A tryptophan on a β-strand, with its broad indole ring, was the most distinctive residue of the site on this target, methylmalonyl-CoA/ethylmalonyl-CoA epimerase from Chloroflexota. The binder was an 89-residue minibinder. Every structure and outcome here reflects how a prediction model saw the interface, and none was measured at the bench.

Target sequence: MTEAKFPAGAICQVGFIVRDIERAVKRFCAIFGVDMPPIWQTPGYAQVNTTFQGEPSEATAKLAFFDAGQLQIELIEPDEKPSVWREFLDAHGEGVHHIAFKVKDTNESAQFLAEHGITIRQQGLYADRSGMYTYLDSGPVLGVMIELLENFGAPRP

Starting binder sequence: MDLNKRKVIRITIEVEDPSGEIITLEMIGRASLRELPRVKKIVRKNLYQFGFPEEVIEAVLREVERLVKETPGDEATGTVRQPYSPRRR

The two are predicted to dock like this:
């Protein structure tokens, strides 16, 4: 049996929680000289099956993505409903929320992280249901939340 | 025509999943005519990262261009609909 692991070079995204995504996007663009990205509004529970602490949640968010070379920066403005995003904003204000990894098998990776005391806090489908994200409560262990990103992939000829 | 005047572009993307349910995502962006080639490049990259099939990506880019070029006013709204296609990625 092979254990899953997370090489440090595989970090693909750093996520930030912000109060006002339009303001945050403008400031990132002005400071870092990056192009203005579109802002995305995520759909609700009926479409993406969001769970927070094991329970259905209607939480949505506005998202924006910047290419930062070797990794992607994600800005997230949460709505008022229960989520890891709203929980962070209420407890800590704006700031760095997570680092993300692409994985082939969310269950295998989550099981490995559970052996290190890191458990699932929130899951949901991508907006087009082509994959899923999983947030794990790694803050007490690592000082930052881990997000797993799994693309389901379409059948290939 | 003011090539530098930015218009707020709102595009609703509706994709039918295999069960016949409509999955909806909304994109909000800003673009002027001068910025259009650069904005299309950024939007294409974002849509690709979301996992949208190329046909959807091209339809959204056409709509962005249409809304910037052809609608009057400071804001424009469009909808892109794509039926289910399990082999589009």

Each candidate was made from the best design up to that point, called the parent, and compared with it. All replacements were in the binder, and residues belong to the binder unless identified as the target's.

## Candidate 1: Met27Ile

Met27Ile lowered predicted affinity. It put a β-branched side chain in place of a flexible one on the second strand. Neither this candidate nor the starting design could be placed on the target with confidence, so contacts could not explain the difference. The starting design remained the parent.

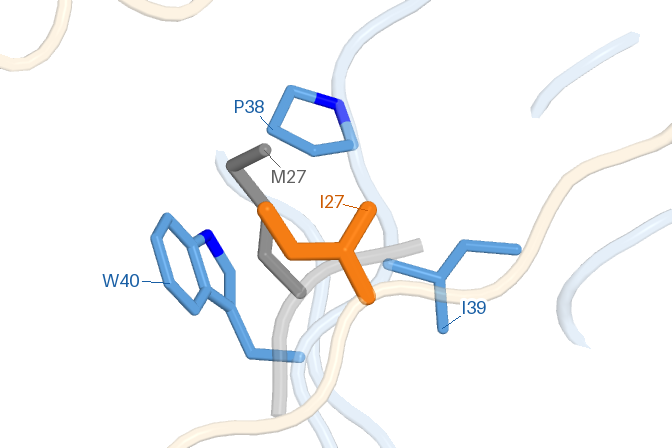
Met27Ile is shown with the old side chain in gray, the new one in orange, and target Pro38, Ile39 and Trp40 in blue. Each close-up shows one of several predicted models, with close polar atoms joined by dashes; the text follows the consensus of the predictions, so the two can differ.

## Candidate 2: Val39Phe

With Val39Phe, the binder was predicted to bind far more tightly. The parent had lacked a reliable binding mode, but now one emerged, with Phe39 on the first helix resting against target Pro38. Aromatic rings pair well with proline rings, and phenylalanine probably reached a surface that valine was too short to cover. This candidate became the parent.

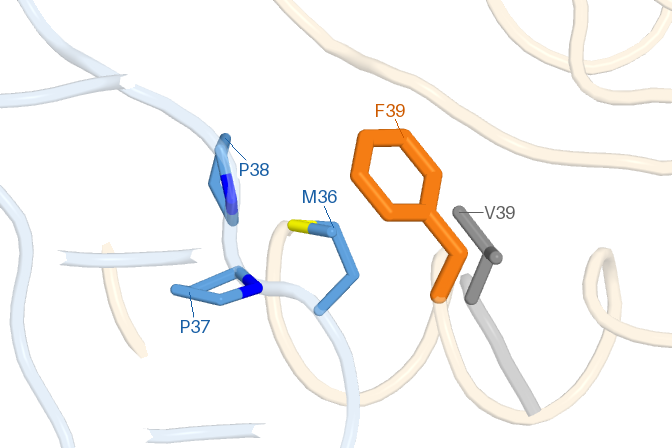
Val39Phe is shown with target Met36, Pro37 and Pro38.

## Candidate 3: Leu25Ala

Leu25Ala was expected to give a weaker binder. From the second strand, Leu25 had lain against target Trp40 and Ala127, whereas alanine made no lasting contact. Cutting the side chain back to a methyl group presumably left that hydrophobic patch uncovered, and leucine was kept.

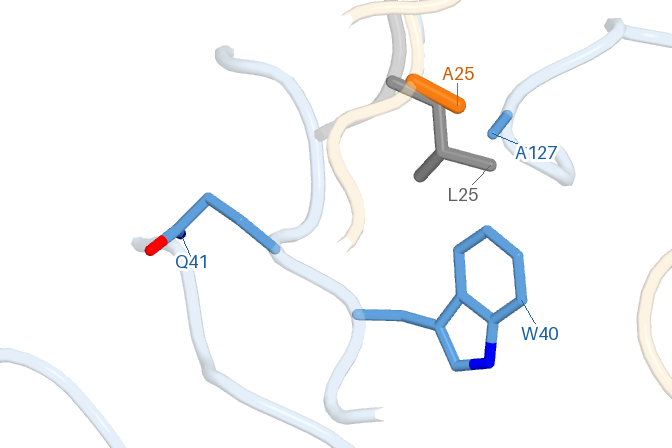
Leu25Ala appears alongside target Trp40, Gln41 and Ala127.

## Candidate 4: Met27Ile with Phe39

Met27Ile, this time in the parent carrying Phe39, was predicted to be severely damaging. Met27 had fitted against target Pro38 and Trp40, and with isoleucine the complex could no longer be modelled reliably. Both side chains are hydrophobic and similar in volume, which suggested that methionine's reach and unbranched shape were what mattered.

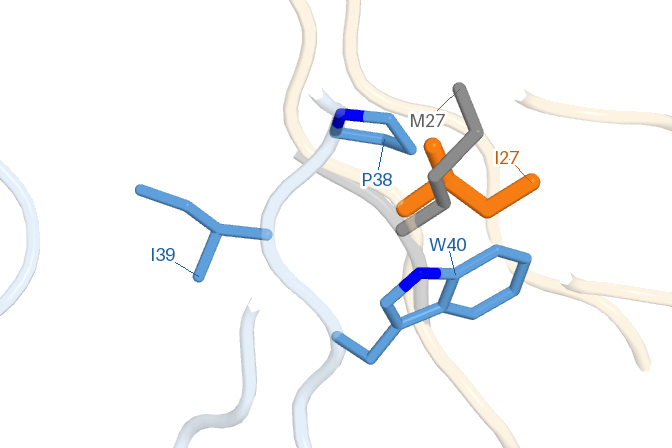
Met27Ile is drawn with target Pro38, Ile39 and Trp40.

## Candidate 5: Val43Phe

Predicted affinity was far lower after Val43Phe. Either side chain at this helix position touched target Pro38, but in the candidate Phe39 and Ile42 lost their hold on that proline. Asn46 met it instead, while Ile13 and Phe52 picked up target Trp40. The extra ring seemed to crowd its neighbours into a poorer arrangement, for which the new contacts did not compensate.

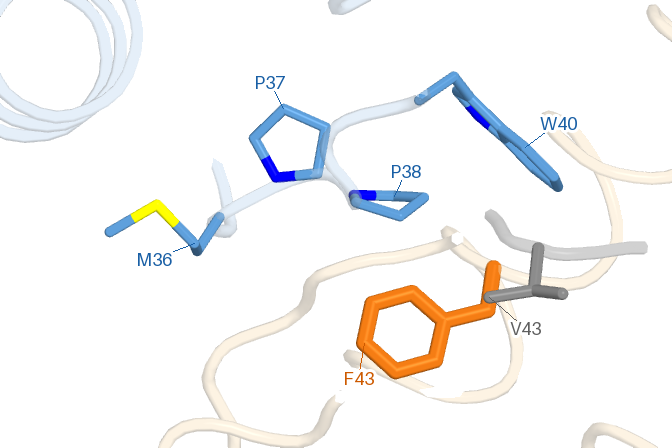
Val43Phe is shown with target Met36, Pro37, Pro38 and Trp40.

## Candidate 6: Leu25Phe

Leu25Phe left predicted affinity about the same. Where leucine had covered target Trp40 and Ala127, phenylalanine leaned on target Pro43. Ile23 also gained a contact with target Gln47, and Asp17 lost its salt bridge to target Arg129. The gains and losses may have cancelled, and the parent was retained.

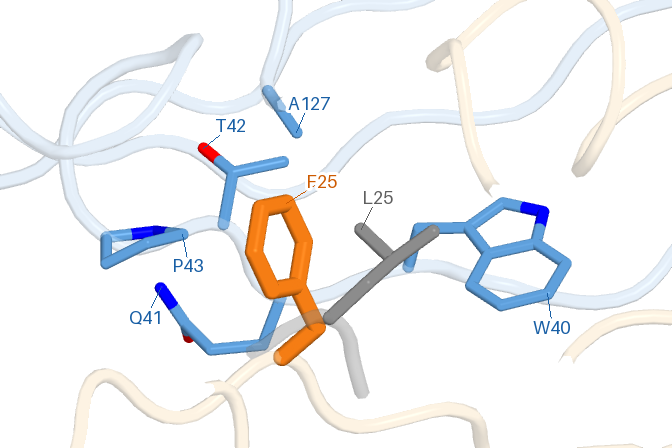
Leu25Phe appears with target Trp40, Gln41, Thr42, Pro43 and Ala127.

## Candidate 7: Asp17Gly

Asp17Gly was predicted to be tolerated, with no real gain. Glycine gave up the salt bridge from this first-strand position to target Arg129 and made no steady contact of its own. Meanwhile Glu21 came against that arginine and Ile23 against target Ala127. The bridge appeared dispensable, perhaps because another acidic side chain was close by. The replacement was not carried forward.

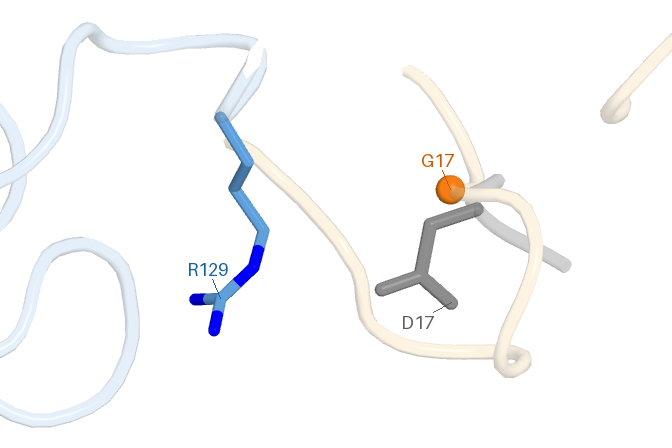
Asp17Gly is drawn with target Arg129.

## Candidate 8: Phe39Ala + Tyr48Glu

Together, Phe39Ala + Tyr48Glu were predicted to weaken binding. On the helix, Phe39 had touched target Pro38 and Tyr48 had touched target Arg156, and neither new residue kept a contact. The backbone hydrogen bond between Ile22 and target Gln47 also disappeared. Losing the ring at position 39 was a plausible cause, given candidate 2, but this pair could not separate the two effects.

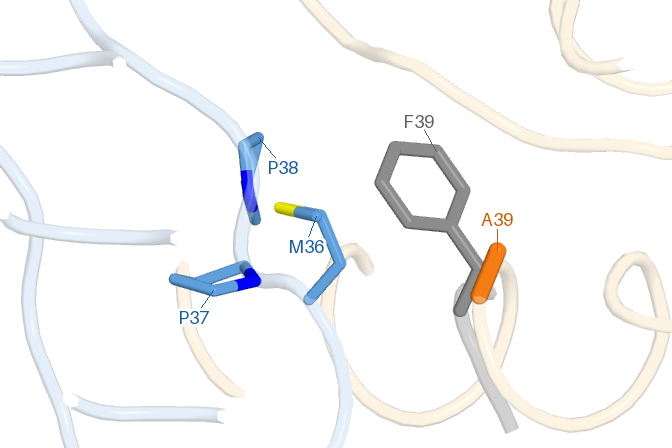
Phe39Ala is shown with target Met36, Pro37 and Pro38.

## Candidate 9: Met27His

The Met27His candidate was expected to be a much weaker binder. Methionine had nestled against target Pro38 and Trp40, but with histidine no dependable placement on the target was found. A rigid, polar imidazole was probably a poor match for those largely nonpolar rings.

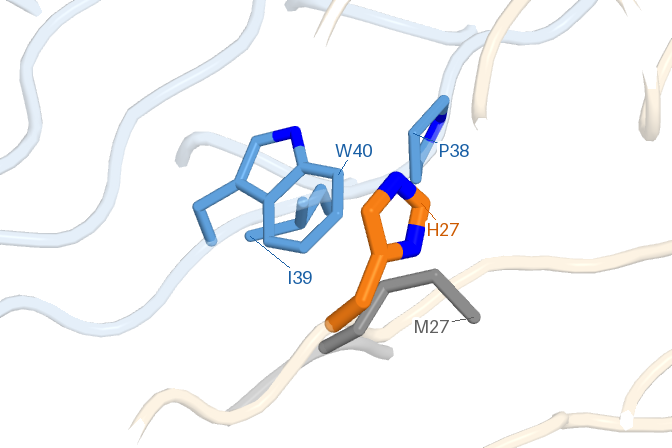
Met27His, with the candidate laid onto the parent's pose, is shown with target Pro38, Ile39 and Trp40.

## Candidate 10: Tyr48Leu

Predicted affinity hardly moved with Tyr48Leu. Leucine dropped the tyrosine's contact with target Arg156 and formed nothing in its place, so that contact seemed to be worth little. This pointed further toward Phe39Ala as the trouble in candidate 8, although glutamate at position 48 could have carried its own cost. The parent stayed as it was.

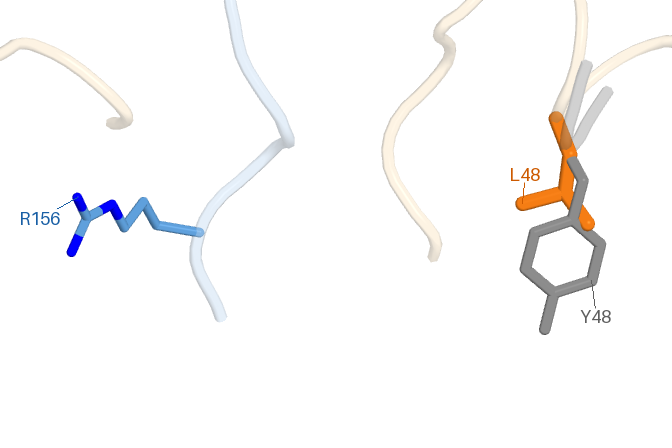
Tyr48Leu appears with target Arg156.

## Candidate 11: Glu26Asp + Arg30Ala

Glu26Asp + Arg30Ala was predicted to bind about as tightly as the parent and was not adopted. On the second strand, Asp26 kept the main-chain hydrogen bond that Glu26 had made with the backbone of target Gln41, a bond that needs no side-chain atoms. Ala30 lost the arginine's salt bridge to target Glu22 and only grazed target Met36. That charge pair apparently added little, as is common when water competes for both partners.

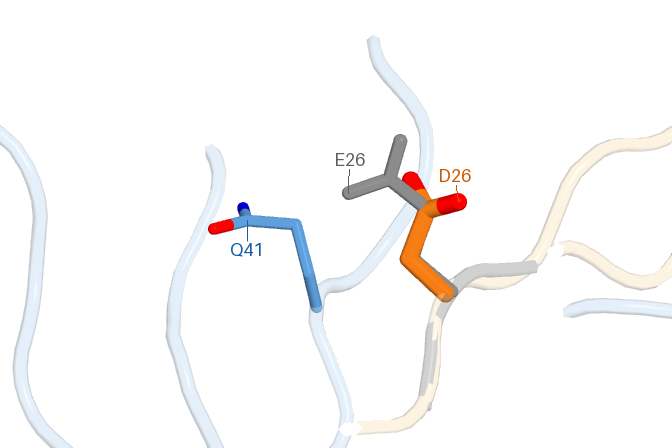
Glu26Asp is drawn with target Gln41.

## Candidate 12: Arg38Phe

Arg38Phe made no appreciable difference to predicted affinity. The helix arginine had both lain against target Asp35 and formed a salt bridge with it, and phenylalanine preserved only the packing. The backbone hydrogen bond to target Gln47 moved from Ile22 to Thr24, and Tyr48 left target Arg156. A positive charge here did not seem essential, but the parent was kept.

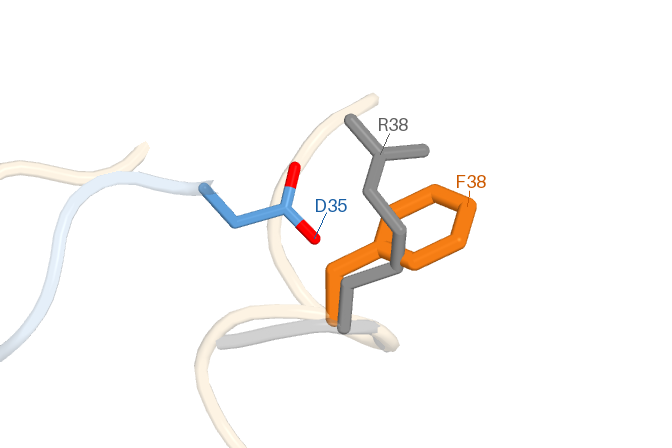
Arg38Phe is shown with target Asp35.

## Candidate 13: Met27Val

Met27Val was predicted to bind more weakly. Valine still touched target Pro38 and Trp40, as methionine had, and Thr24 gained a backbone hydrogen bond to target Gln47. The shorter, branched side chain may have filled the space less well, in line with a preference for methionine's shape. The contacts did not explain why valine cost less than isoleucine had in the same parent.

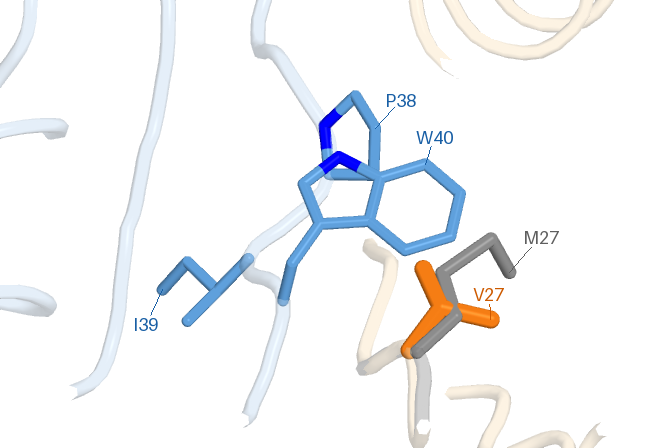
Met27Val appears alongside target Pro38, Ile39 and Trp40.

## Candidate 14: Asp17Met + Ile23Leu

Asp17Met + Ile23Leu raised predicted affinity. Met17 exchanged the aspartate's salt bridge to target Arg129 for a nonpolar contact with target Pro155. On the second strand, Leu23 kept the isoleucine's contacts with target Asp128 and Arg129 and also reached target Gln47. Elsewhere, Tyr84 settled against target Pro155, Thr24 took over from Ile22 in the backbone hydrogen bond to target Gln47, and Tyr48 parted from target Arg156.

Broader packing may have outweighed a salt bridge that had already looked dispensable in candidate 7. Neither replacement was tried alone, so the credit belonged to the pair, and both were carried forward in the new parent.

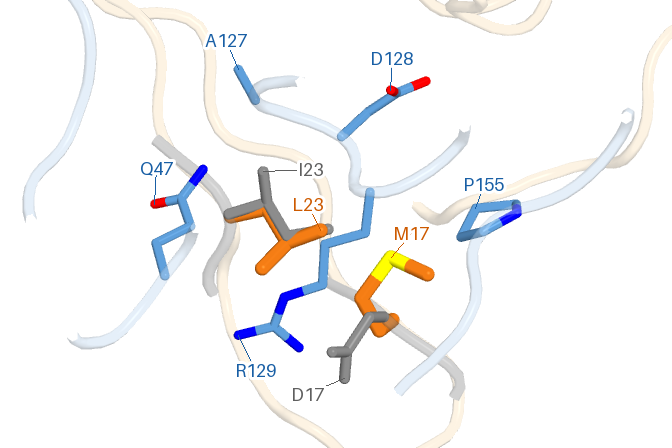
Ile23Leu and Asp17Met are shown with target Gln47, Ala127, Asp128, Arg129 and Pro155.

## Candidate 15: Leu25Phe + Arg38Lys

Leu25Phe + Arg38Lys was predicted to be tolerated, coming out level with the parent. This time Phe25 retained the leucine's contacts with target Trp40 and Ala127 and extended to target Gln41, Thr42 and Pro43. Lys38 stayed against target Asp35 without the arginine's salt bridge. Either the wider contact added little or the two changes offset each other, and neither was kept.

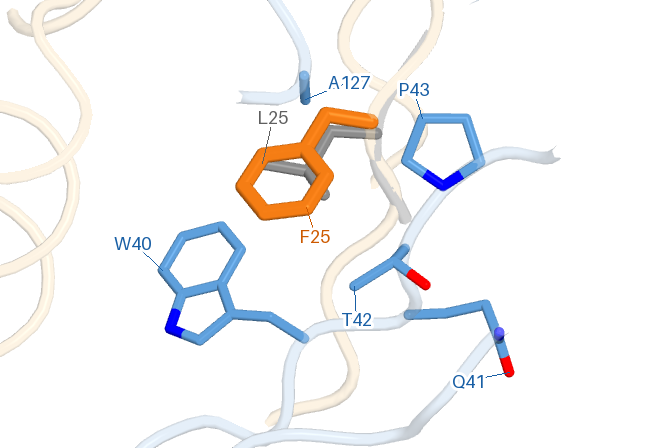
Leu25Phe is drawn with target Trp40, Gln41, Thr42, Pro43 and Ala127.

## Candidate 16: Thr24Pro

A weaker binder was expected from Thr24Pro. Threonine had made a backbone hydrogen bond to target Gln47, whereas proline merely brushed target Gln41 and Pro43. Glu21 lost its salt bridge to target Arg129, and Met17 shifted from target Pro155 to that arginine. Leu23 also left target Asp128, which Val15 now touched. Proline has no amide hydrogen and restricts the backbone, so it probably disturbed both the bond and the strand around it.

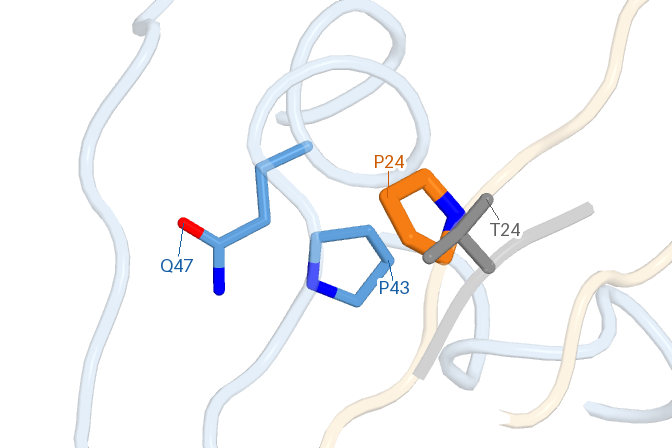
Thr24Pro appears with target Pro43 and Gln47.

## Candidate 17: Ile22Leu + Ile28Trp

With Ile22Leu + Ile28Trp, predicted affinity was essentially unchanged. Position 22 made only glancing contact with target Gln47 before and after. Further along the second strand, Trp28 preserved the isoleucine's main-chain pairing with target Ile39, lay against target Ile39 and Lys62, and hydrogen bonded to target Glu22. However, Met27 lost contact with target Pro38, which may have offset those additions. The parent was retained.

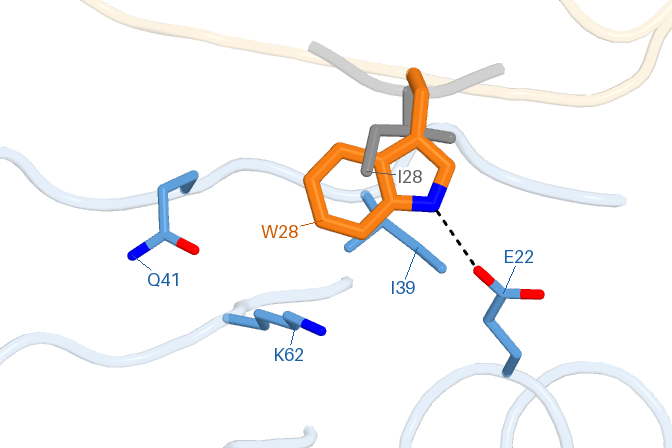
Ile28Trp is shown with target Glu22, Ile39, Gln41 and Lys62.

## The best design and what the target favored

Candidate 14 was the best overall. It carried Asp17Met + Ile23Leu + Val39Phe relative to the starting design, and its predicted affinity was far higher, with a confidently modelled interface.

Final binder sequence: MDLNKRKVIRITIEVEMPSGEILTLEMIGRASLRELPRFKKIVRKNLYQFGFPEEVIEAVLREVERLVKETPGDEATGTVRQPYSPRRR

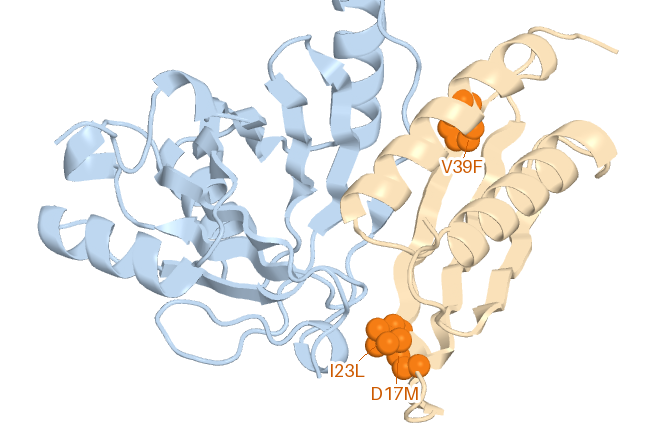
The whole final complex is shown with the target in pale blue, the binder in pale orange, and the side chains that differ from the start as orange spheres.

The predictions favored a binder that covered target Pro38 and Trp40 with well-fitted hydrophobic side chains from a strand and a helix. That meant an aromatic ring at position 39, a flexible methionine at 27, a compact valine at 43, and leucine or phenylalanine at 25. Ile42, Asn46, Leu47 and Phe50 completed this patch in the model, although they were never varied.

Along the second strand, the favored design paired the backbone of positions 26 and 28 with target Gln41 and Ile39, and both positions accepted another side chain. Thr24 added a backbone hydrogen bond to target Gln47. Met17 and Leu23 were favored as a pair, the first reaching target Pro155 and the second target Gln47, Asp128 and Arg129.

The salt bridges from positions 17, 30 and 38, like the tyrosine contact at 48, could be given up at little predicted cost. What the predictions disfavored was a β-branched residue or histidine at 27, alanine at 25, a bulky ring at 43, proline at 24 and, most likely, a small side chain at 39.